# A nanobody against a loop surface of asparagine synthetase B

A site built mostly from loops poses an awkward chemical problem: exposed backbone, charges and aromatic rings lie side by side, and a binder must compensate for the water it strips from any polar group it buries. Here the site belonged to asparagine synthetase B from Bacteroidota, possibly a single domain of it, and the binder was a nanobody. Nothing was measured; all structures and effects on binding were computed.

Target sequence: MKTKALLLLMLVTFIGYGQKSPAETAEGTVDGVHITIDYGSPRVNGRTIYGNLVPYGKIWRAGANKNTTIKFDKEVSIEGKKIPAGKYGFFIIPNENGSWTAIFNKKNDGWGAYDYKESDDALRLDVEAHNTDENKEELMFKVTEDAIKFAWADKYLKLKLK

Starting nanobody: QVQLVESGGGLVQPGGSLRLSCAASGFTISSHFMTWVRQAPGKGPEWIAVITDDGKTRRTDSTKGRFTISRDNAKNTLYLQMTSLKPEDTALYYCAKGSEVTYGIEYRGPGTQVTVSS

Co-folded model of the target and the binder:
């Protein structure tokens, strides 16, 4: 009783002092392909994101701190285009016109976009950015039964795997 | 109103050392990710090192551990300690203000020239 109450209190206080942009992992399986997404999860924190913090027309690692990676344990089709098994650096180019670019890059161990080279791209996709119903305070990836989803602030992307 | 002013560059012989400084005004450097970047003639920018708002550091592998980023929060000043300098390190070095999301894309200083030649 007393030990559990103390642990609960410490959990509450440490959550208040936790990581600003915690490292997160999203996992799932689509058609037998296991998908693992490692990323930093920044908060909006009262900032204007797209067109300000994250400029339009510029490559962005779609996360915080360490670059976002997406790993496929087998070949997979994304928006009708095949990509081999592997671990990829994931990047986004936001666009004011609503047609964003999603990028899977062979260099998977960078920090920010300084190390990015288009010549290392394994796959580039034009995808529609949709408006979220409500502000998504935390950047989040999700692997669903048929897609990889990305959402932050007022935009989300859906990369169909089937 | 945001200003970054780099100093400490110059001509140095191979094997030498320099400490670069970046004096910041108009914001508090400890509230942001601060970055050193270099640009050699005819080349694109190259990230060198970052210090996070909570004081953690990371540096590019390309300099083989010879360069160390640090800061003095009381002086609102960022530093780059450079050792064992090589001719390949010749570049314009600048500091940049950024966030955990974009790493120094928000604002940069004019830079300080480092020239390493025998």
């Amino acid at each position: 009783m007393k030990t559990k109450a103390l642990l609960l209190l410490m959990l509450v206080t440490f959550i208040g002092y936790g990581q600003k942009s915690p490292a997160e992992t999203a996992e799932g399986t689509v058609d037998g392909v296991h998908i693992t997404i490692d990323y930093g999860s920044p908060r909006v924190n009262g900032r204007t994101i797209y067109g300000n913090l994250v400029p339009y027309g510029k490559i962005w690692r779609a996360g915080a701190n360490k670059n976002t990676t997406i790993k496929f344990d087998k070949e997979v089709s994304i928006e009708g285009k095949k990509i081999p098994a592997g671990k990829y650096g994931f990047f986004i180019i936001p666009n004011e016109n609503g047609s964003w670019t999603a990028i899977f890059n062979k260099k998977n161990d960078g920090w920010g976009a300084y190390d990015y080279k288009e010549s290392d791209d394994a796959l580039r996709l034009d995808v529609e950015a949709h408006n979220t119903d409500e502000n998504k305070e935390e950047l989040m990836f999700k692997v669903t039964e048929d897609a990889i989803k990305f959402a932050w602030a007022d935009k989300y992307l859906k990369l169909k795997l089937k | 109103q945001v200003q970054l002013v780099e100093s400490g560059g110059g001509l140095v012989q191979p094997g030498g050392s320099l400490r670069l400084s970046c004096a910041a005004s108009g914001f508090t450097i400890s509230s942001h990710f601060m970055t050193w970047v270099r640009q050699a003639p005819g080349k694109g920018p190259e990230w060198i090192a970052v210090i996070t708002d909570d004081g953690k550091t990371r540096r590019t592998d390309s300099t083989k551990g010879r360069f160390t980023i640090s800061r003095d929060n009381a002086k609102n000043t960022l530093y780059l300690q450079m050792t064992s300098l090589k001719p390949e390190d010749t570049a314009l070095y600048y500091c940049a203000k950024g966030s955990e999301v974009t790493y120094g894309i928000e604002y940069r200083g004019p830079g300080t020239q480092v020239t390493v030649s025998s």

Numbering is sequential along each chain and follows no antibody scheme. Every substitution was in the nanobody, and the target's residues are always identified as such.

## The CDR3 loop

With valine 101 changed to serine and tyrosine 103 to lysine, both in CDR3, predicted binding deteriorated. In the starting design, Val101 nestled among the target's Pro42, Leu53, Trp60 and Trp152, while Tyr103 lay against target Arg61, Asn65 and Trp111. The variant could not be placed reliably, perhaps because polar side chains replaced that packing poorly.

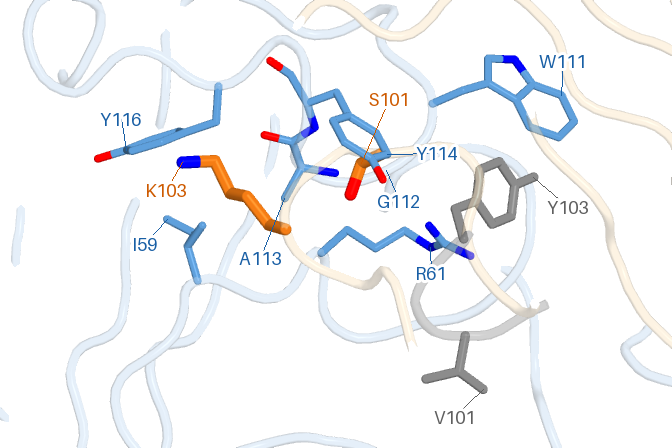
Valine 101 to serine and tyrosine 103 to lysine, laid onto the earlier pose, with old side chains gray, new ones orange and target residues, including Arg61 and Trp111, blue. In every panel, a dashed line is a polar contact in that particular model; a bond that most other predictions lack is treated as absent in the text.

Valine 101 to tryptophan, tyrosine 103 to glutamine and glycine 104 to methionine made what was predicted to be a worse binder. Gly104 had made no lasting contact, and no trustworthy pose emerged. An indole may have overfilled the valine's pocket, but the ring at 103 was lost at the same time.

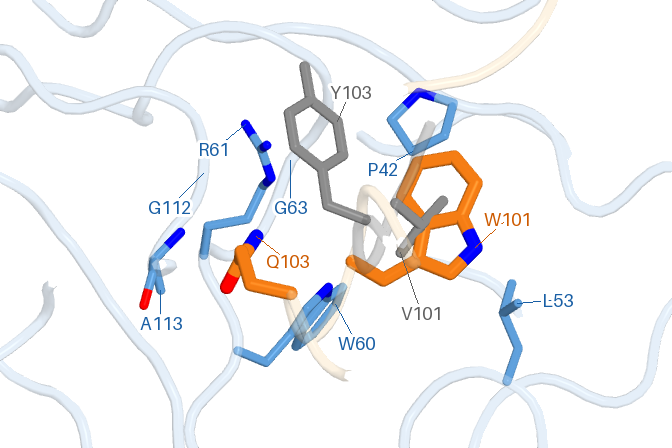
Valine 101 to tryptophan and tyrosine 103 to glutamine, near target Pro42, Leu53, Trp60 and Arg61.

## Around the target's Asn65 and Trp111

After phenylalanine 33 to tyrosine in CDR1 and tyrosine 103 to phenylalanine, modelled affinity was higher than at the start. Phe33 had only grazed target Asn65, whereas Tyr33 packed against it and formed a hydrogen bond. Phe103 gave up a hydrogen bond to that residue's backbone but rested on target Asn65, Trp111 and Gly112. In effect a hydroxyl had moved between rings, and either change could have helped. This became the running best.

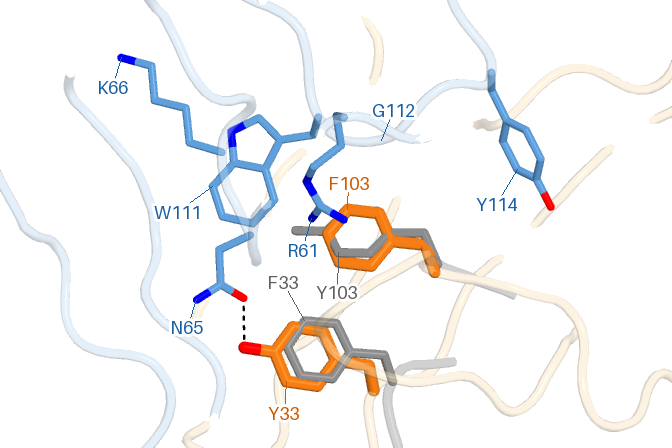
Phenylalanine 33 to tyrosine and tyrosine 103 to phenylalanine, around target Asn65, Lys66 and Trp111.

In simulations, the variant with arginine 58 to tyrosine in CDR2 and serine 99 to methionine in CDR3 bound far less favorably than the running best. Arg58 had leaned on target Trp111, and Ser99 had brushed target Arg47 and Leu53. Without a dependable pose, either lost arginine packing or crowding at 99 remained plausible.

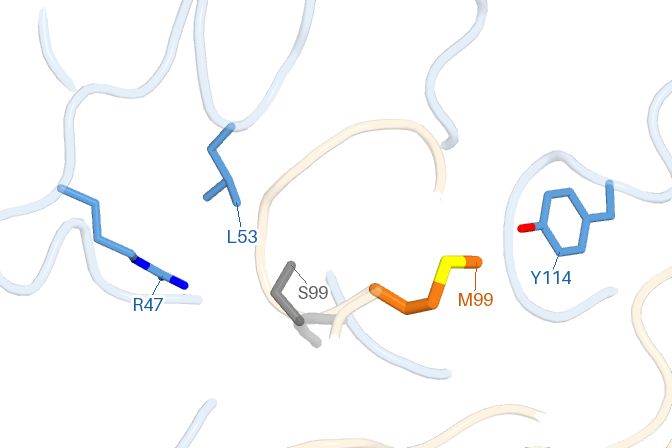
Serine 99 to methionine, laid onto the earlier pose beside target Arg47, Leu53 and Tyr114.

Carrying arginine 58 to lysine and phenylalanine 103 to leucine, the nanobody roughly matched the running best in predicted binding. Lys58 kept the contact with target Trp111, reached target Tyr114 and formed a salt bridge with target Asp115. Leu103, however, retained little of the ring's packing. Gain and loss may have cancelled, and neither substitution was kept.

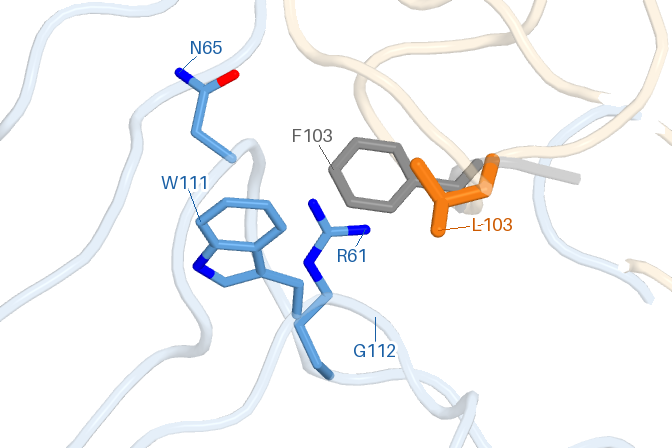
Phenylalanine 103 to leucine, among target Arg61, Asn65, Trp111 and Gly112.

Predicted affinity improved after threonine 52 to serine in CDR2, with glycine 98 to leucine and serine 99 to asparagine in CDR3. Ser52 gained packing against target Trp111, while Leu98 found no steady partner and Asn99 stayed peripheral. Nearby, Glu100 exchanged its salt bridge with target Arg47 for hydrogen bonds to target Ser21 and Asn65, and Tyr33 lost its hydrogen bond. The benefit may have been partly indirect, through loop shape. All three substitutions were carried forward.

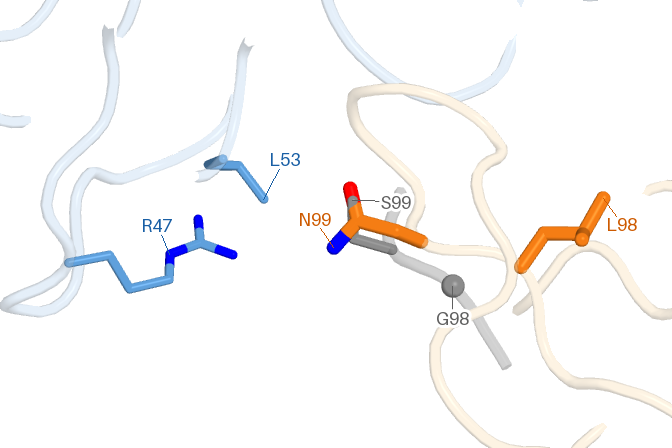
Glycine 98 to leucine and serine 99 to asparagine, with target Arg47 and Leu53.

## The polar rim and the target's lysines

For the variant with serine 31 to asparagine and tyrosine 33 to methionine, both in CDR1, binding was predicted to weaken. Position 31 stayed in glancing contact with target Gly18 and Lys20. Tyr33 had packed against target Asn65 and Trp111, but Met33 only skimmed the tryptophan, suggesting that a flexible chain filled this space less well than a flat ring.

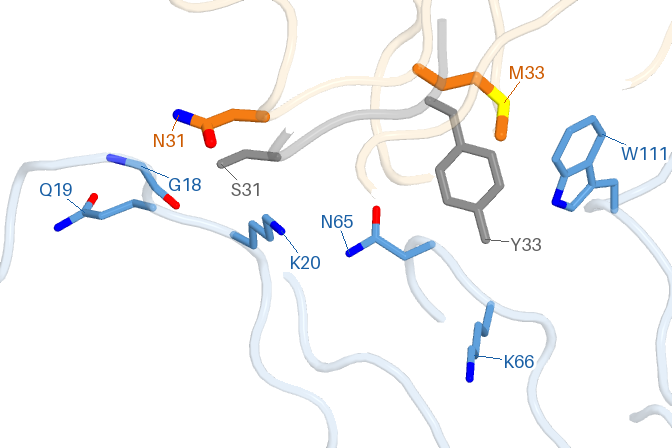
Serine 31 to asparagine and tyrosine 33 to methionine, near target Lys20, Asn65 and Trp111.

Aspartate 53 to serine in CDR2, paired with glutamate 100 to serine in CDR3, gave a poorer predicted binder. Asp53's salt bridge with target Lys20 disappeared. Ser100 preserved the backbone hydrogen bonds to target Arg61 and Asn65 but lost the glutamate's side-chain contacts with target Ser21, Ala64 and Asn65. Removing two acids probably suited this basic surface badly, though their contributions could not be separated.

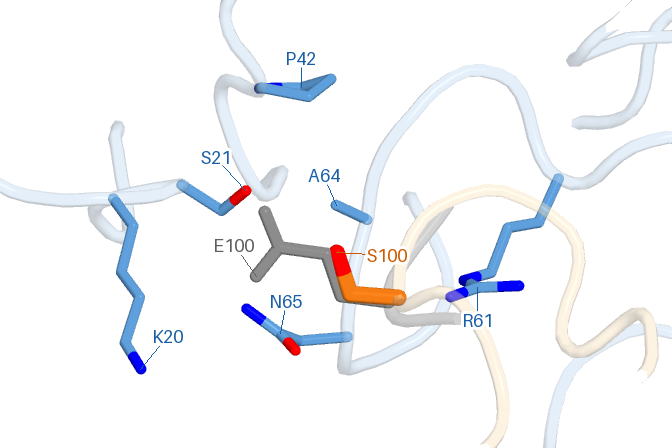
Glutamate 100 to serine, amid target Ser21, Arg61, Ala64 and Asn65.

With serine 52 to proline and threonine 57 to phenylalanine in CDR2, computed affinity was lower than that of the running best. Ser52 had rested on target Trp111 and Thr57 had just reached it, but neither replacement held a contact. The binder's Lys56 also left that tryptophan. Proline restricts the backbone and may have reshaped the loop.

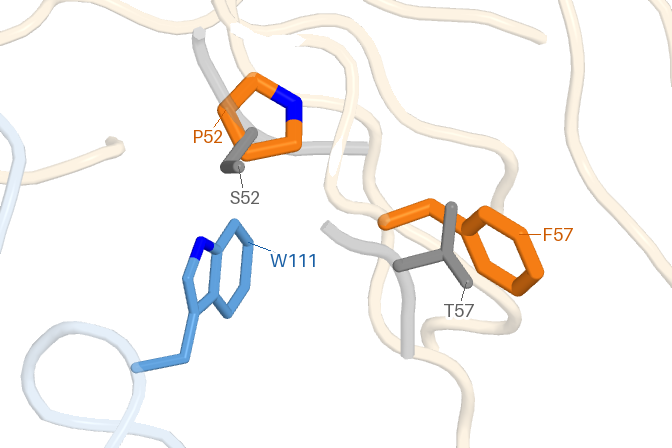
Serine 52 to proline and threonine 57 to phenylalanine, beside target Trp111.

In the modelled complex, serine 31 to aspartate with serine 52 to glutamate gave more favorable binding than the running best. Asp31 settled against target Lys20, and Glu52 traded packing on target Trp111 for a salt bridge with target Lys66. The binder's Asp54 joined it at that lysine, and Leu98 now reached the tryptophan, although Asp53 lost its bridge to target Lys20. Better charge complementarity was a likely explanation, and both acids were retained.

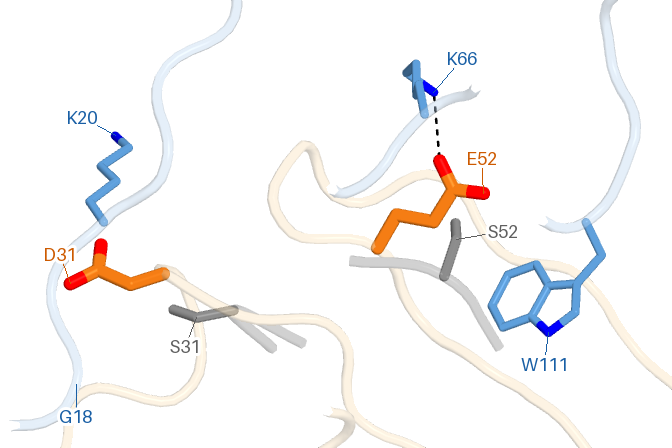
Serine 31 to aspartate and serine 52 to glutamate, with target Lys20, Lys66 and Trp111.

## The rings flanking the target's Trp111

The nanobody carrying aspartate 53 to histidine, leucine 98 to valine and phenylalanine 103 to asparagine fell far short of the running best in predicted binding. Position 53 remained marginal, and Val98 still met target Trp111. Asn103 kept some packing and even added hydrogen bonds to target Arg61 and Tyr114, while contacts with target Tyr17 and Lys20 were lost elsewhere. The contacts did not readily explain so large a drop, though burying an amide in place of a ring may have been costly.

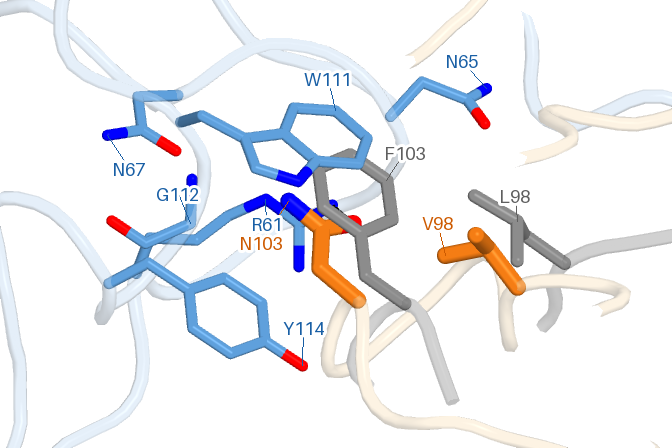
Leucine 98 to valine and phenylalanine 103 to asparagine, near target Arg61, Trp111 and Tyr114.

Expected affinity was greatly reduced after tyrosine 33 to phenylalanine and glutamate 52 to serine. Phe33 still lay against target Asn65 and Trp111 but lacked the tyrosine's hydrogen bond to the backbone of target Lys66. Ser52 returned to the tryptophan, giving up the salt bridge to that same lysine. Salt bridges gained elsewhere apparently could not make up for releasing both holds.

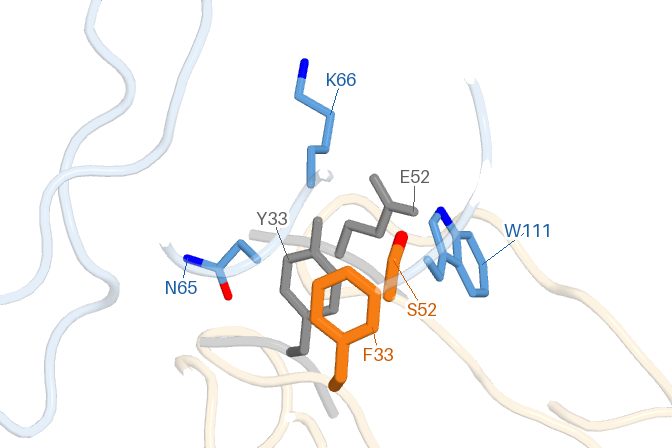
Tyrosine 33 to phenylalanine and glutamate 52 to serine, around target Asn65, Lys66 and Trp111.

## The hydrophobic pocket and its surroundings

With aspartate 31 to glutamine, valine 101 to leucine and phenylalanine 103 to lysine, predicted binding deteriorated sharply. No convincing pose was found. Leucine may have been too long for the valine's pocket, lysine would have put positive charge beside target Arg61, and glutamine removed an acid next to target Lys20.

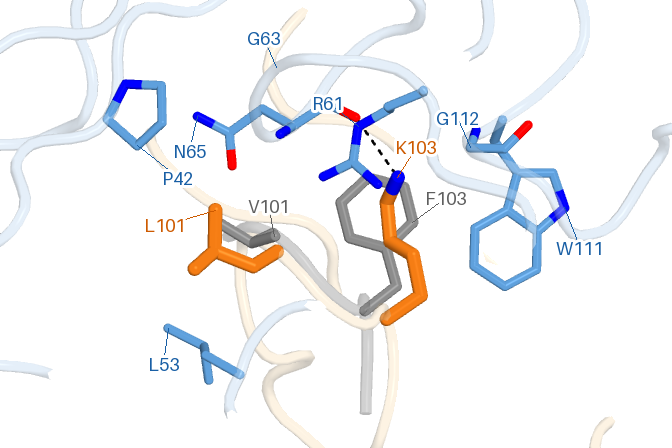
Valine 101 to leucine and phenylalanine 103 to lysine, near target Pro42, Leu53, Arg61 and Trp111.

Valine 101 to tryptophan, glutamate 106 to valine and tyrosine 107 to phenylalanine, all in CDR3, produced a far worse predicted binder. Glu106 had lacked a stable contact, while Tyr107 had rested on target Tyr17. As with the earlier tryptophan at 101, the variant's placement was uncertain, which suggested crowding without proving it.

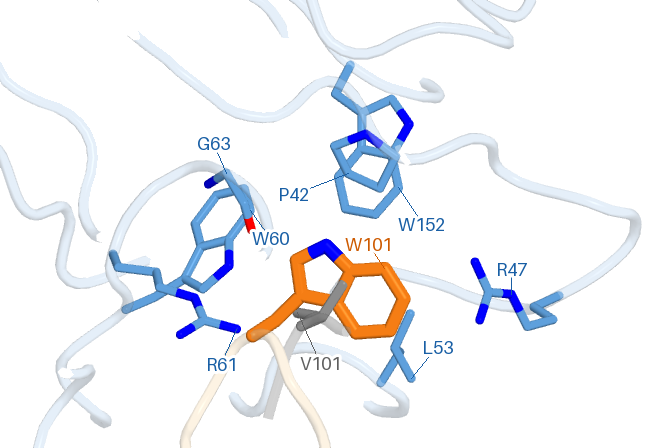
Valine 101 to tryptophan, among target Pro42, Leu53, Trp60 and Trp152.

Compared with the running best, modelled affinity was much lower with tyrosine 33 to leucine and arginine 58 to glycine. Both original side chains had combined packing on target Trp111 with a hydrogen bond to the target's backbone, Tyr33 at target Lys66 and Arg58 at target Asp109. Their replacements scarcely reached the surface and the nanobody shifted, so the pair had probably helped to orient it.

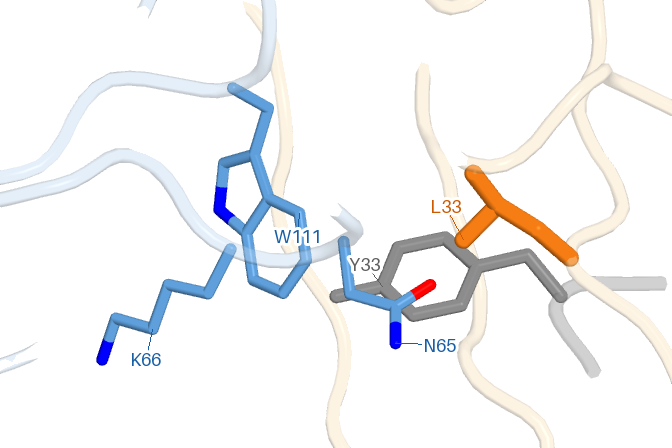
Tyrosine 33 to leucine, beside target Asn65, Lys66 and Trp111.

In simulations, the variant with valine 101 to aspartate and phenylalanine 103 to glutamine bound far less favorably. It had no credible pose from which to read new contacts. A carboxylate would presumably have paid heavily for shedding water where valine had sat among target Pro42, Leu53 and Trp60, and the ring at 103 was gone as well.

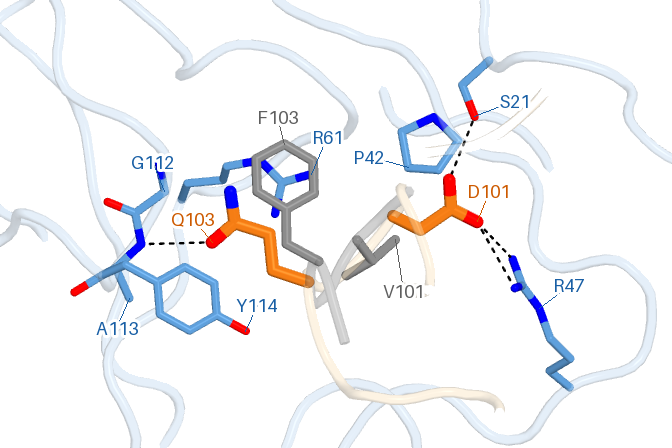
Valine 101 to aspartate and phenylalanine 103 to glutamine, near target Pro42, Arg47 and Arg61.

Bearing phenylalanine 103 to tyrosine, glycine 104 to serine and tyrosine 107 to valine, the nanobody was predicted to underperform the running best. Tyr103 kept the ring's packing and added a hydrogen bond to the backbone of target Asn65. Val107 still met target Tyr17, and Ser104 lost only a faint contact with target Tyr114. These contacts left the decline unexplained.

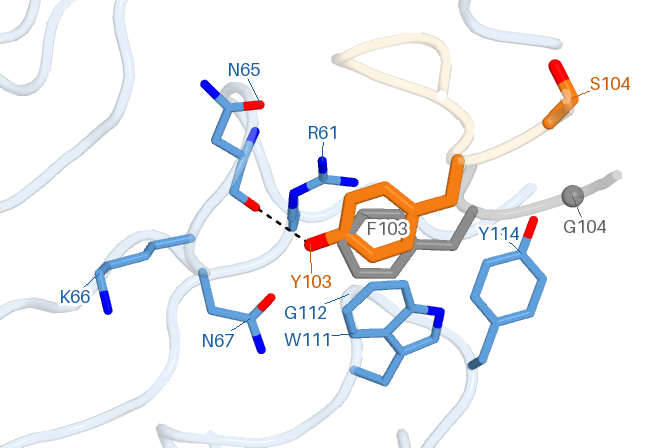
Phenylalanine 103 to tyrosine and glycine 104 to serine, with target Arg61, Asn65, Trp111 and Tyr114.

## The interface as a whole

The best design overall carried Asp31, Tyr33, Glu52, Leu98, Asn99 and Phe103. It was predicted to bind far better than the start, with moderate confidence in its modelled interface.

Final nanobody: QVQLVESGGGLVQPGGSLRLSCAASGFTISDHYMTWVRQAPGKGPEWIAVIEDDGKTRRTDSTKGRFTISRDNAKNTLYLQMTSLKPEDTALYYCAKLNEVTFGIEYRGPGTQVTVSS

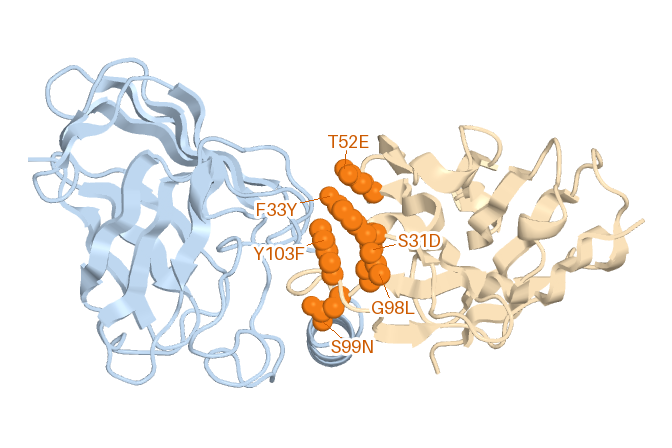
The final complex, with the target pale blue, the nanobody pale orange and side chains that differ from the start as orange spheres.

The predictions favored an interface centred on CDR3: a compact valine at 101 against target Pro42, Leu53 and Trp60, phenylalanine at 103 across target Arg61, Asn65 and Trp111, and glutamate at 100, pairing its backbone with the target's loop while reaching target Arg47. Around this core they favored Tyr33, Arg58 and Leu98 against target Trp111, and acids at 31, 52 and 54 facing target Lys20 and Lys66, with Tyr33 also bonding to the latter's backbone.

They disfavored larger or polar residues at 101, polar or positive replacements for the ring at 103, loss of the ring at 33, and removal of acids from the basic rim. Leucine at 103 and lysine at 58 were tolerated together. Because every variant combined substitutions, these preferences for single positions remained inferences.